# Side chains at the interface with an Allobacillus STAS/SEC14 protein

The target is a STAS/SEC14 domain-containing protein from Allobacillus, possibly represented here by a single domain.

Target sequence: MFSFLKSRDDQTIALGIEGKVSQTDAERLSQYVEENFGDDQPFNVVAYMDEVESTTFKGALEGMKFDTKRWDQFQRLAFISDKDWIEAATNIGSLLPGVETKHFNKDEVEEAWGWIMEKE

The site combines largely hydrophobic strand residues, including Phe2, Val45 and Phe79, with flanking helices and loops that carry Asp67, Thr68, Trp71 and Trp85. The binder is a 93-residue minibinder with three helices.

Starting binder sequence: PPPPPRVFGLFFIIYLIILVRLIKRVIDNDDDDDDDDDENEELRKEIRMFAKLLIIHYGIFILKMRARGDPERLREIDRLQDRILDRLAAAAQ

In silico complex, binder last:
């Protein structure tokens, strides 16, 4: 389930992610991006990860469609968690070309937002 | 040359996180109890599904990155994605 949290930056979406990721979660995020960023404004994501368990098949398909539709709007993804498998998965993802992704521990929230708001 | 996109997308990483969690559960079950064979078979089925989704997701992303600035090719890639997803949905029935 996605929870939309207070963001520290106008170009950044703050999400809480826990439990089962559903088609509704993907649809809610798609609507949020359409309303706040349209088709061409770039955005970052800060994801506060908790007990992430699964996704529905329809949720997985809808999420894939969101990512591929917005493929050129993503900037940076920060994943905040103390779970070692989330850190491992995020580090694997960051090795892939075109993925600007970092993992941060729950006591590193300030570093995460510092990295997200860093100008290039 | 134009730089590649910096980020694939949020759901790619989420599905990778779920995949790693599923693999960890299979490993933990093998350590604890052989009587979990039916659960591990279902978990392995899910692992194969997520692996397919991640490969397709990454492939579509690479195709779109190569088609940057070519709207007709981008529309062709969207049609390809729709066909692939329709076949996956049909096979899951």
């Amino acid at each position: 389930m996605f929870s939309f949290l207070k963001s520290r930056d106008d170009q950044t979406i703050a999400l809480g992610i826990e439990g089962k990721v559903s088609q509704t979660d993907a649809e809610r995020l798609s609507q949020y991006v359409e309303e706040n960023f349209g088709d061409d404004q770039p955005f970052n994501v800060v994801a506060y990860m908790d007990e992430v368990e699964s996704t529905t098949f329809k949720g997985a398909l809808e999420g894939m469609k969101f990512d591929t539709k917005r493929w050129d709007q993503f900037q940076r993804l920060a994943f905040i968690s103390d779970k070692d498998w989330i850190e491992a998965a995020t580090n694997i993802g960051s090795l892939l070309p075109g993925v600007e992704t970092k993992h941060f521990n729950k006591d590193e929230v300030e570093e995460a937002w510092g990295w997200i708001m860093e100008k290039e | 040359p134009p730089p590649p996109p910096r980020v694939f997308g949020l759901f790619f990483i989420i599905y990778l996180i779920i995949l790693v969690r599923l693999i960890k559960r299979v490993i933990d079950n093998d350590d604890d109890d052989d009587d979990d064979d039916d659960e591990n078979e279902e978990l392995r089925k899910e692992i194969r599904m997520f692996a397919k989704l991640l490969i397709i997701h990454y492939g579509i992303f690479i195709l779109k990155m190569r088609a940057r600035g070519d709207p007709e090719r981008l529309r062709e890639i969207d049609r390809l994605q729709d066909r692939i997803l329709d076949r996956l949905a049909a096979a899951a029935q």

All structures and binding effects described here come from computation, not experiment. Each variant is compared with the current lead, the best design so far. Substitutions are always in the binder, and the partners they contact belong to the target.

## Helix 1, the loop before it and the supporting helices

Problem: Binder Tyr15 rests against target Thr55 and Ala60 and hydrogen-bonds to the backbone of Gly59 and Ala60. What does Y15K do?

Solution: It is predicted to be beneficial and becomes the current lead. Lys15 only grazes Ala60 and Met64, so the contacts do not explain the gain. The bulky ring may have been a poor fit.

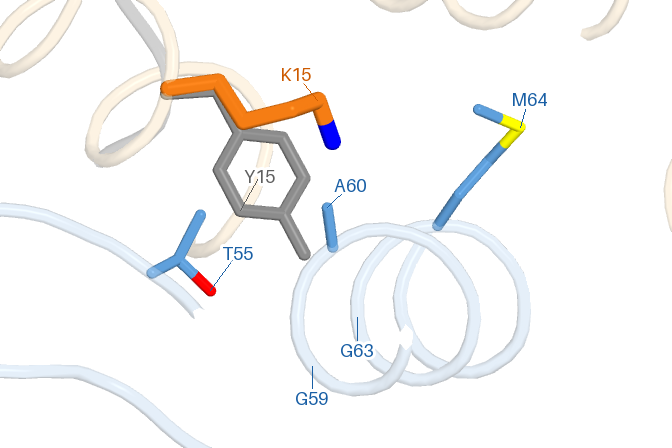
Y15K is shown near Thr55, Gly59 and Ala60, with the old side chain gray, the new one orange and target residues blue. In every panel, a dashed line is a polar contact in that particular model; only those that persist from model to model count as bonds in the text.

Problem: Binder Arg6 contacts target Phe74 and Gln75, with a hydrogen bond to the Phe74 backbone. How does R6N fare?

Solution: The substitution is predicted to be neutral and is not kept. Asn6 touches both partners without the hydrogen bond, suggesting that the bond contributes little.

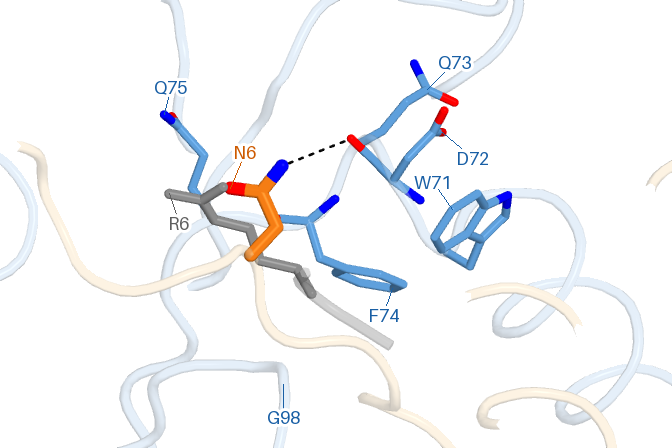
R6N is shown beside target Phe74 and Gln75.

Problem: Binder Ile13 contacts target Phe79, Lys24 brushes Asp84 and Trp85, and Phe50 lies against Thr55. What follows from I13M/K24R/F50L?

Solution: This variant is predicted to be advantageous and takes over as the current lead. Met13 reaches both Phe79 and Gly93, Arg24 forms a salt bridge with Asp84, and Leu50 hardly meets Thr55. Methionine's flexible reach and the charge pair could both help, but no substitution is isolated.

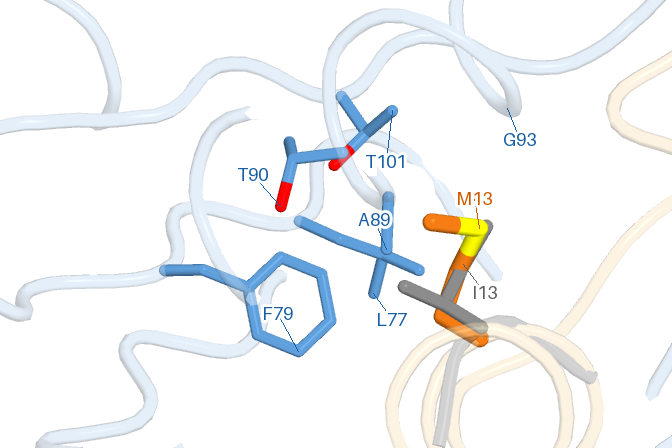
I13M is shown with target Phe79, Gly93 and Thr101.

Problem: In helix 3, binder Leu88 touches target Leu61. Does L88I matter?

Solution: The predicted effect is neutral, and the lead stands. Ile88 touches Phe57 instead, while binder Leu53 picks up Leu61. One hydrophobic contact seems to replace another.

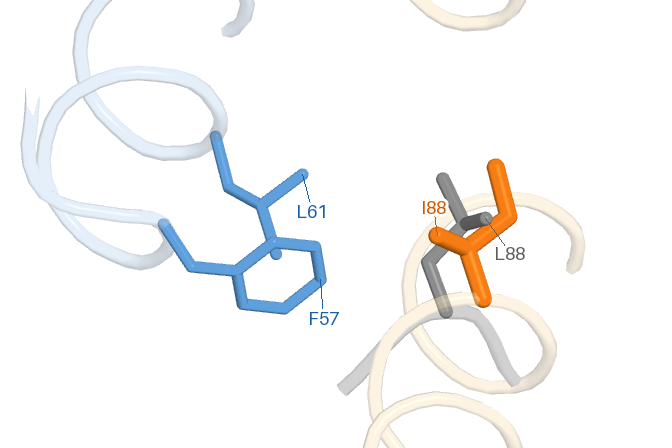
L88I is shown with target Phe57 and Leu61.

Problem: In the current lead, Arg6 contacts target Phe74 and Gln75 and pairs with Glu100, Ile14 touches Phe2, and Met65 meets Trp71. What is expected of R6V/I14E/M65L?

Solution: The combination is predicted to be deleterious and is dropped. Val6 trades the salt bridge for a backbone hydrogen bond to Gly98, Glu14 sits against Val21, and Leu65 nearly loses Trp71. Placing a carboxylate among hydrophobic side chains is a plausible cost, though the other substitutions may contribute.

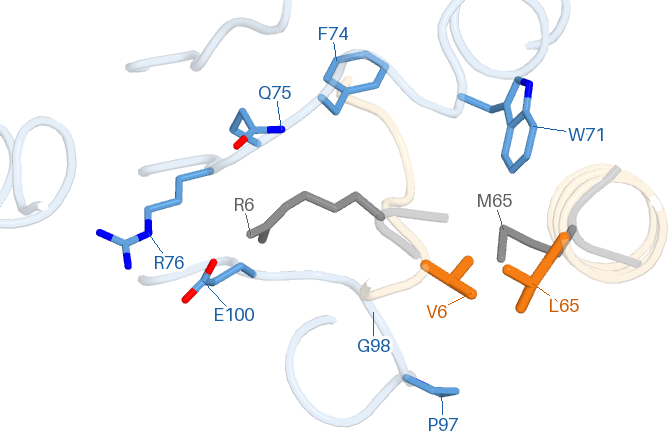
R6V and M65L are shown with target Trp71, Gln75, Gly98 and Glu100.

Problem: Binder Phe11 nestles among target Phe2, Val21, Ala26, Leu29, Gly63, Phe66 and Asp67. Phe12 touches Leu96, and Ile14 touches Phe2. How does F11T/F12Q/I14Y compare?

Solution: It is predicted to be severely damaging and is discarded. Thr11 hydrogen-bonds to Gly63 and Asp67 but leaves the hydrophobic partners behind, and Gln12 loses Leu96. Tyr14 adds Ile17, Val21 and Met49. The extra contacts probably cannot make up for an emptied pocket, although the three effects are not separated.

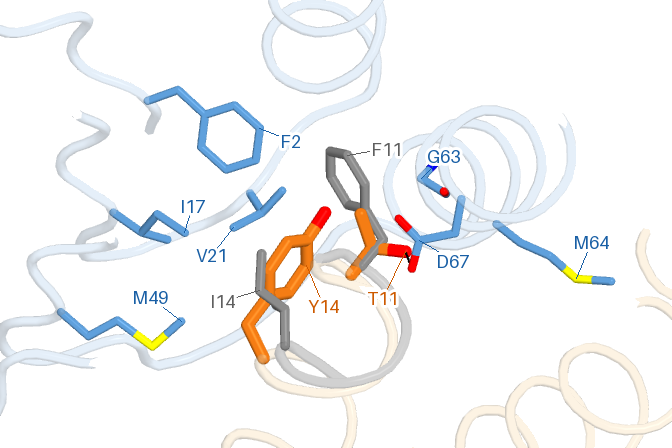
F11T and I14Y are shown with target Phe2, Val21, Gly63 and Asp67.

Problem: Binder Leu10 contacts target Phe2, Val45, Phe74 and Phe79, and its backbone bonds to Asp67. Phe11 occupies its pocket, and Leu88 touches Leu61. What does L10V/F11L/L88I do?

Solution: A strongly deleterious effect is predicted, so the lead is unchanged. Val10 loses Phe2, Phe79 and the hydrogen bond. Leu11 keeps most partners but misses Val21, and Ile88 again shifts to Phe57. Since L88I alone is neutral, the likely cause is reduced bulk at position 10, 11 or both. Valine also favors helices less than leucine does.

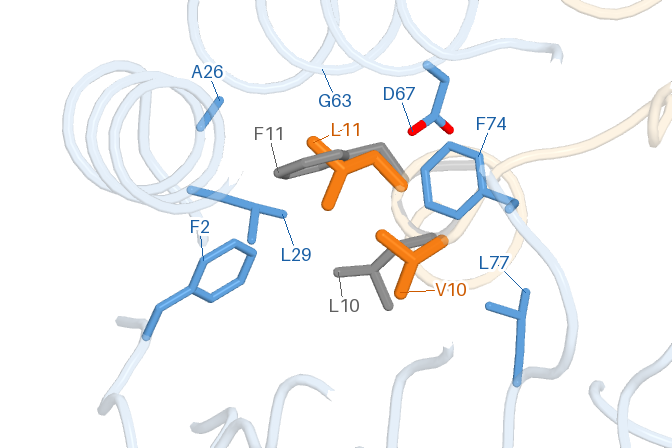
F11L and L10V are shown with target Phe2, Leu29, Asp67 and Phe74.

Problem: Binder Leu16 lies against target Ala89 and Ile92. What happens with L16K?

Solution: Lysine is predicted to be tolerated, without displacing the lead. It gives up that packing and hydrogen-bonds to the Ala89 backbone. The position may be open enough for a charged tip to stay solvated.

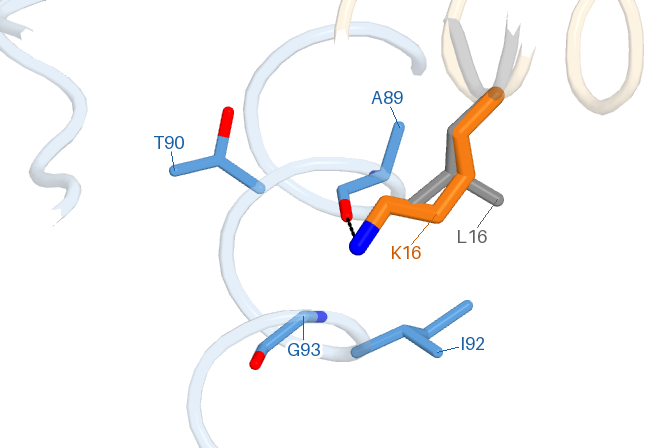
L16K is shown near target Ala89 and Ile92.

Problem: Binder Phe8 touches target Leu96 and Val99, Leu85 touches Met64 and Lys65, and Ala89 scarcely reaches Phe57 and Leu61. How does F8I/L85I/A89I fare?

Solution: The variant is predicted to be beneficial and becomes the current lead. Ile8 keeps Val99 and makes a backbone hydrogen bond to Gly98, Ile85 retains both partners, and Ile89 settles against Leu61. Filling space beside alanine and pairing the loop backbones may both help, but the credit cannot be divided.

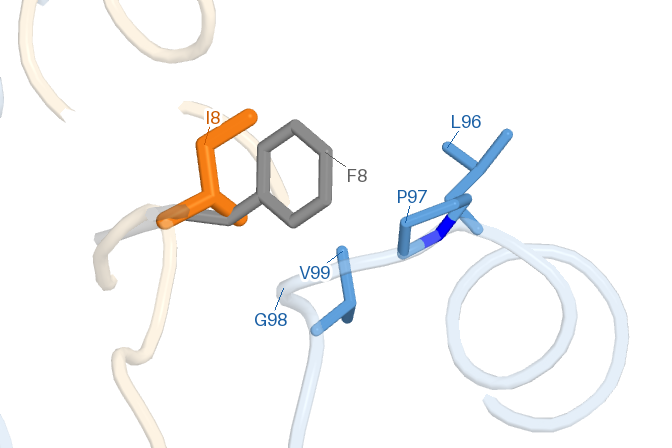
F8I is shown beside target Leu96, Gly98 and Val99.

## The rim and the surface around target Thr68 and Trp71

Problem: Binder Arg21 forms a salt bridge with target Glu51 and contacts Glu53 and Trp85. Asp31 and Asp38 have no stable partners. What does R21N/D31E/D38E change?

Solution: The set is predicted to be neutral and is not adopted. Asn21 keeps only Trp85, and neither new glutamate engages the target. Binder Arg24 also exchanges its Asp84 bridge for contact with Trp85. These charge pairs appear dispensable, perhaps because water competes for them.

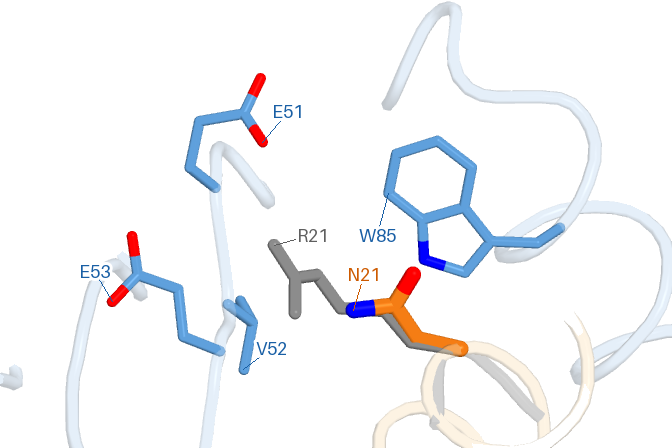
R21N is shown with target Glu51, Glu53 and Trp85.

Problem: Binder Arg6 now only skims target Trp71, Asp72 and Gly98 through Glu100. Does R6K make a difference?

Solution: It is predicted to be tolerated, with no gain, and the lead stays. Lys6 rests against Asp72. Swapping one long cation for another probably matters little in such a loosely held position.

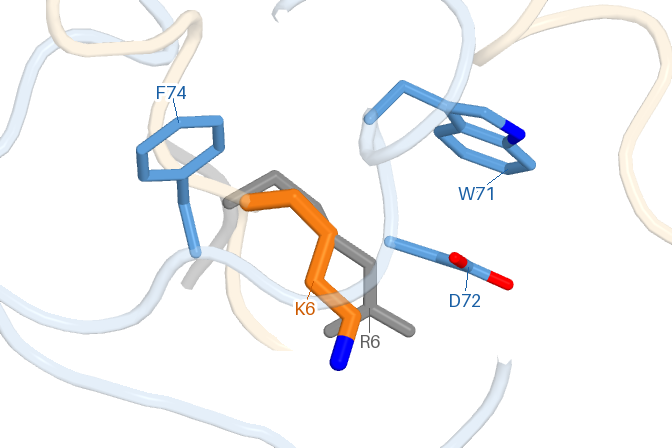
R6K is shown near target Trp71, Asp72 and Phe74.

Problem: Binder Leu74 touches target Trp71, Gln81 hydrogen-bonds to Thr68, and Leu88 now just brushes Phe57 and Leu61. What comes of L74R/Q81F/L88F?

Solution: The prediction is that this variant is damaging, and it is set aside. Arg74 retains Trp71, and Phe88 meets Phe57. Phe81 contacts Met64, Lys65 and Thr68 but cannot make the hydrogen bond. Binder Ile56 and Ile60 lose Met64 and Thr68, respectively, so the added bulk may push helix 2 away.

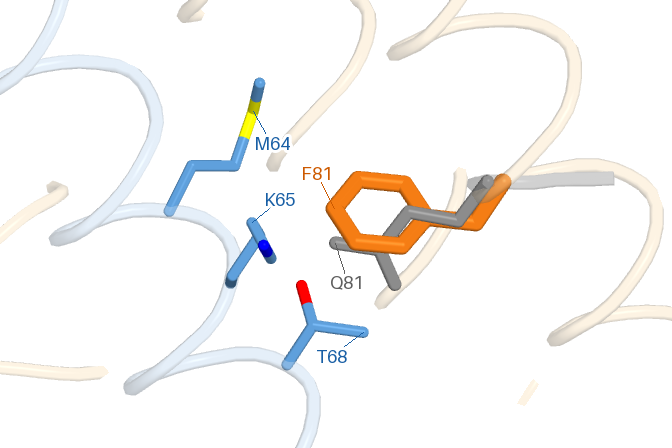
Q81F is shown with target Met64, Lys65 and Thr68.

Problem: Binder Lys45, in helix 2, has no consistent target contact. What does K45R do?

Solution: A neutral effect is predicted, and lysine stays. Arg45 also finds no partner, as expected for a conservative swap away from the interface.

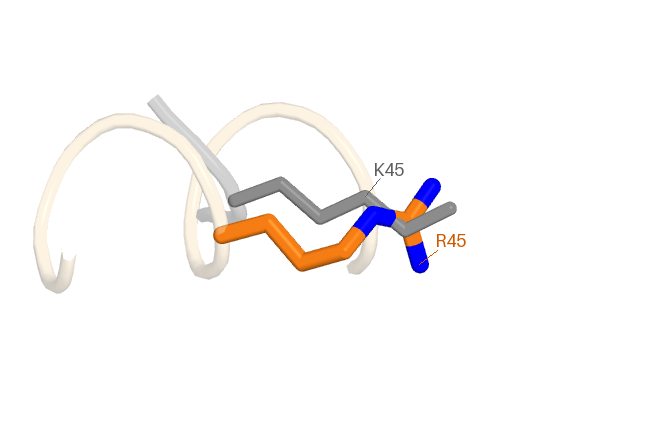
K45R is shown with no target residue close enough to draw.

Problem: Binder Phe12 touches target Leu96, Leu16 touches Ala89, and Arg21 engages Glu51, Glu53 and Trp85. How does F12W/L16M/R21K compare?

Solution: All three together are predicted to be tolerated but are not carried forward. Trp12 adds Gly93 and Val99, and Met16 keeps Ala89. Lys21 moves the salt bridge to Glu53 and bonds to the Val52 backbone. Each retains its predecessor's chemical character, which may explain why extra contacts change so little.

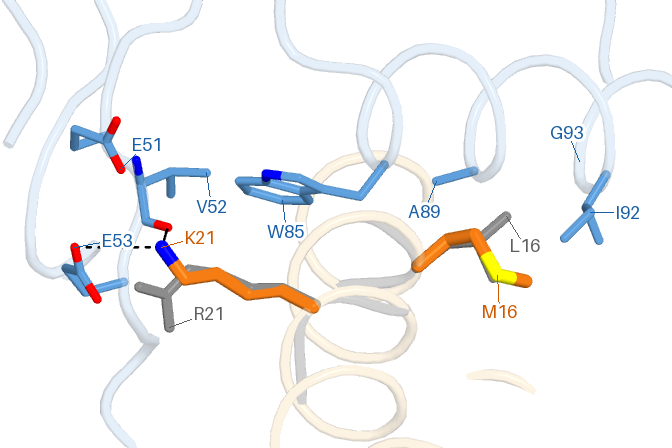
R21K and L16M are shown with target Glu51, Glu53, Trp85 and Ala89.

Problem: Binder Arg21 pairs with target Glu51 and lies against Glu53 and Trp85. What does R21N do alone?

Solution: On its own it is predicted to be neutral, leaving the lead in place. Asn21 touches only Trp85, and binder Arg24 again lets go of Asp84. This strengthens the inference that neither bridge is essential in this lead.

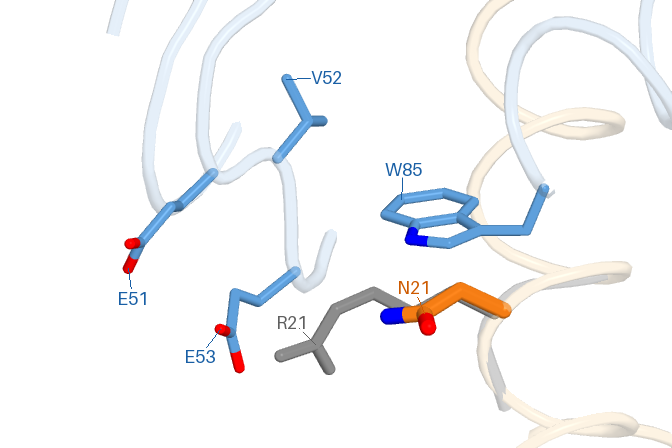
R21N is shown beside target Glu51, Val52, Glu53 and Trp85.

Problem: Binder Lys64 hydrogen-bonds to the backbone of target Thr68 and, like Arg68, lies against Trp71. Ala92 touches Phe57. What is the effect of K64W/R68W/A92L?

Solution: This variant is predicted to be highly deleterious and is rejected. Trp64 keeps Trp71 but loses the hydrogen bond, Trp68 merely grazes Asp72, and Leu92 stays on Phe57. Binder Phe11 also loses Val21. Flexible cations may suit the target's indole ring better than rigid tryptophans do, though crowding by Leu92 cannot be excluded.

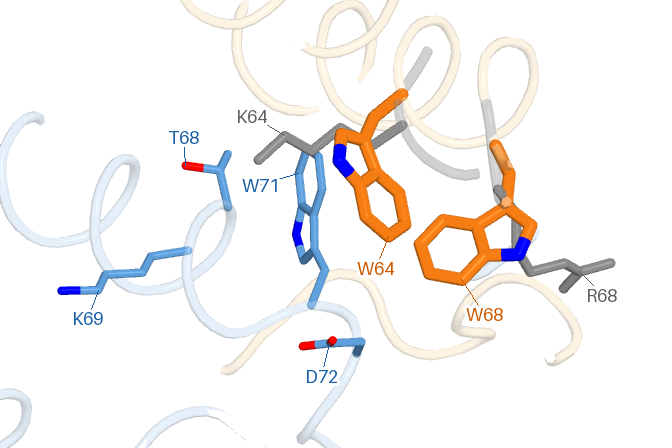
K64W and R68W are shown with target Thr68, Trp71 and Asp72.

Problem: Binder Arg21 bridges to target Glu51, Phe61 touches Gly98, and Met65 touches Trp71. How does R21N/F61M/M65N fare?

Solution: It is predicted to be neutral and is not retained. Asn21 keeps Trp85, Met61 turns to Thr68 and Trp71, and Asn65 stays on Trp71. The backbone hydrogen bond to Gly98 passes from binder Ile8 to Pro5, suggesting that the loop has comparable alternative arrangements.

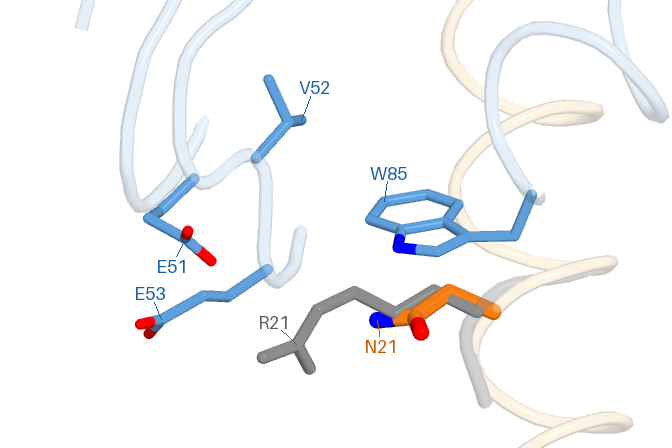
R21N is shown with target Glu51, Glu53 and Trp85.

Problem: Binder Arg6 makes only glancing contacts, while Phe61 and Met65 meet target Gly98 and Trp71, respectively. What follows from R6K/F61M/M65N?

Solution: This combination is predicted to be tolerated, and the lead holds. Lys6 bonds to the backbone of Asp72 and Phe74, Met61 and Asn65 both touch Trp71, and binder Arg68 pairs with Asp72. These gains may be offset as binder Val7 loses Phe74 and Leu77 and Ile8 loses its Gly98 bond.

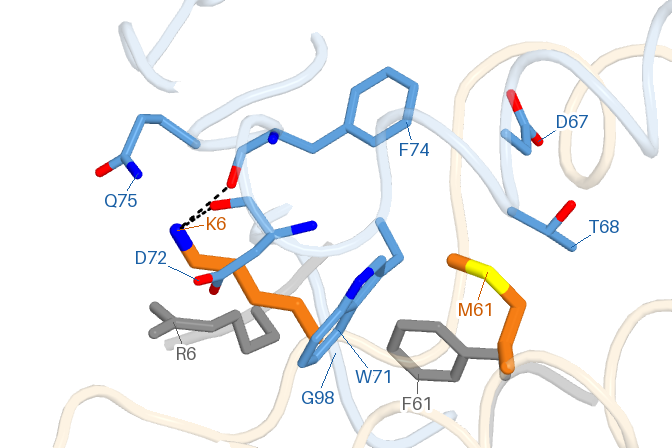
R6K and F61M are shown with target Thr68, Trp71, Asp72 and Phe74.

Problem: Binder Glu46 lightly touches target Ser54 and Thr55. What does E46L do?

Solution: The predicted effect is neutral, so glutamate remains. Leu46 makes no lasting contact, and a hydrophobic side chain presumably gains nothing without a surface to cover.

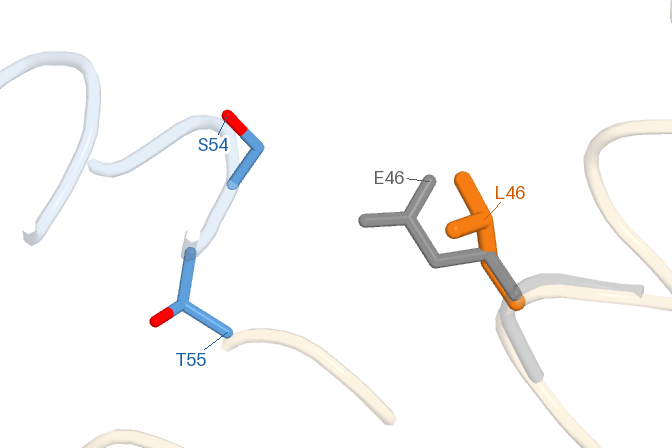
E46L is shown near target Ser54 and Thr55.

## The whole interface

The best design carries Y15K, I13M/K24R/F50L and F8I/L85I/A89I. Its predicted binding is far better than that of the starting design, and its interface is modelled with confidence.

Final binder sequence: PPPPPRVIGLFFMIKLIILVRLIRRVIDNDDDDDDDDDENEELRKEIRMLAKLLIIHYGIFILKMRARGDPERLREIDRLQDRIIDRLIAAAQ

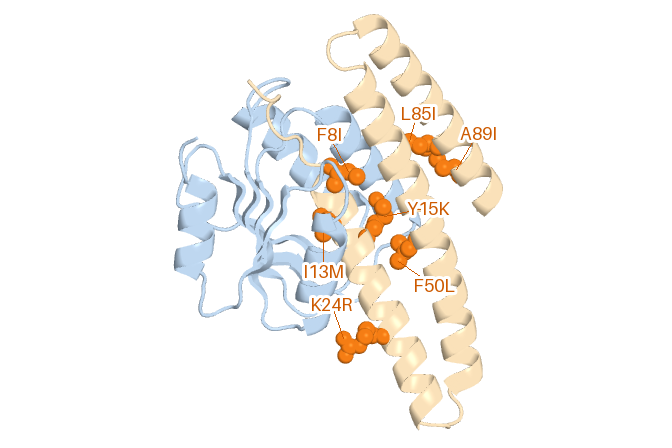
The final complex shows the target in pale blue, the binder in pale orange and the side chains that differ from the start as orange spheres.

The predictions favor a large hydrophobic face on helix 1. Binder Leu10 and Phe11 appear central, filling the space lined by target Phe2, Leu29, Phe66, Phe74 and Phe79 while their backbone bonds to Asp67. Nonpolar residues at binder positions 12 to 14 extend that face. Lysine is preferred to tyrosine at 15, and Met13, Ile8, Ile85 and Ile89 belong to favorable combinations.

Around target Thr68 and Trp71, the models favor keeping binder Lys64 and Gln81 as hydrogen-bond partners and Arg68 against the ring. Binder positions 6, 16, 21, 45 and 46 accept the alternatives tested singly, and the peripheral salt bridges seem optional.

The changes to avoid, all inferred from combined substitutions, are smaller side chains at binder positions 10 and 11, an acid at 14, and bulky aromatics at 64, 68 and 81.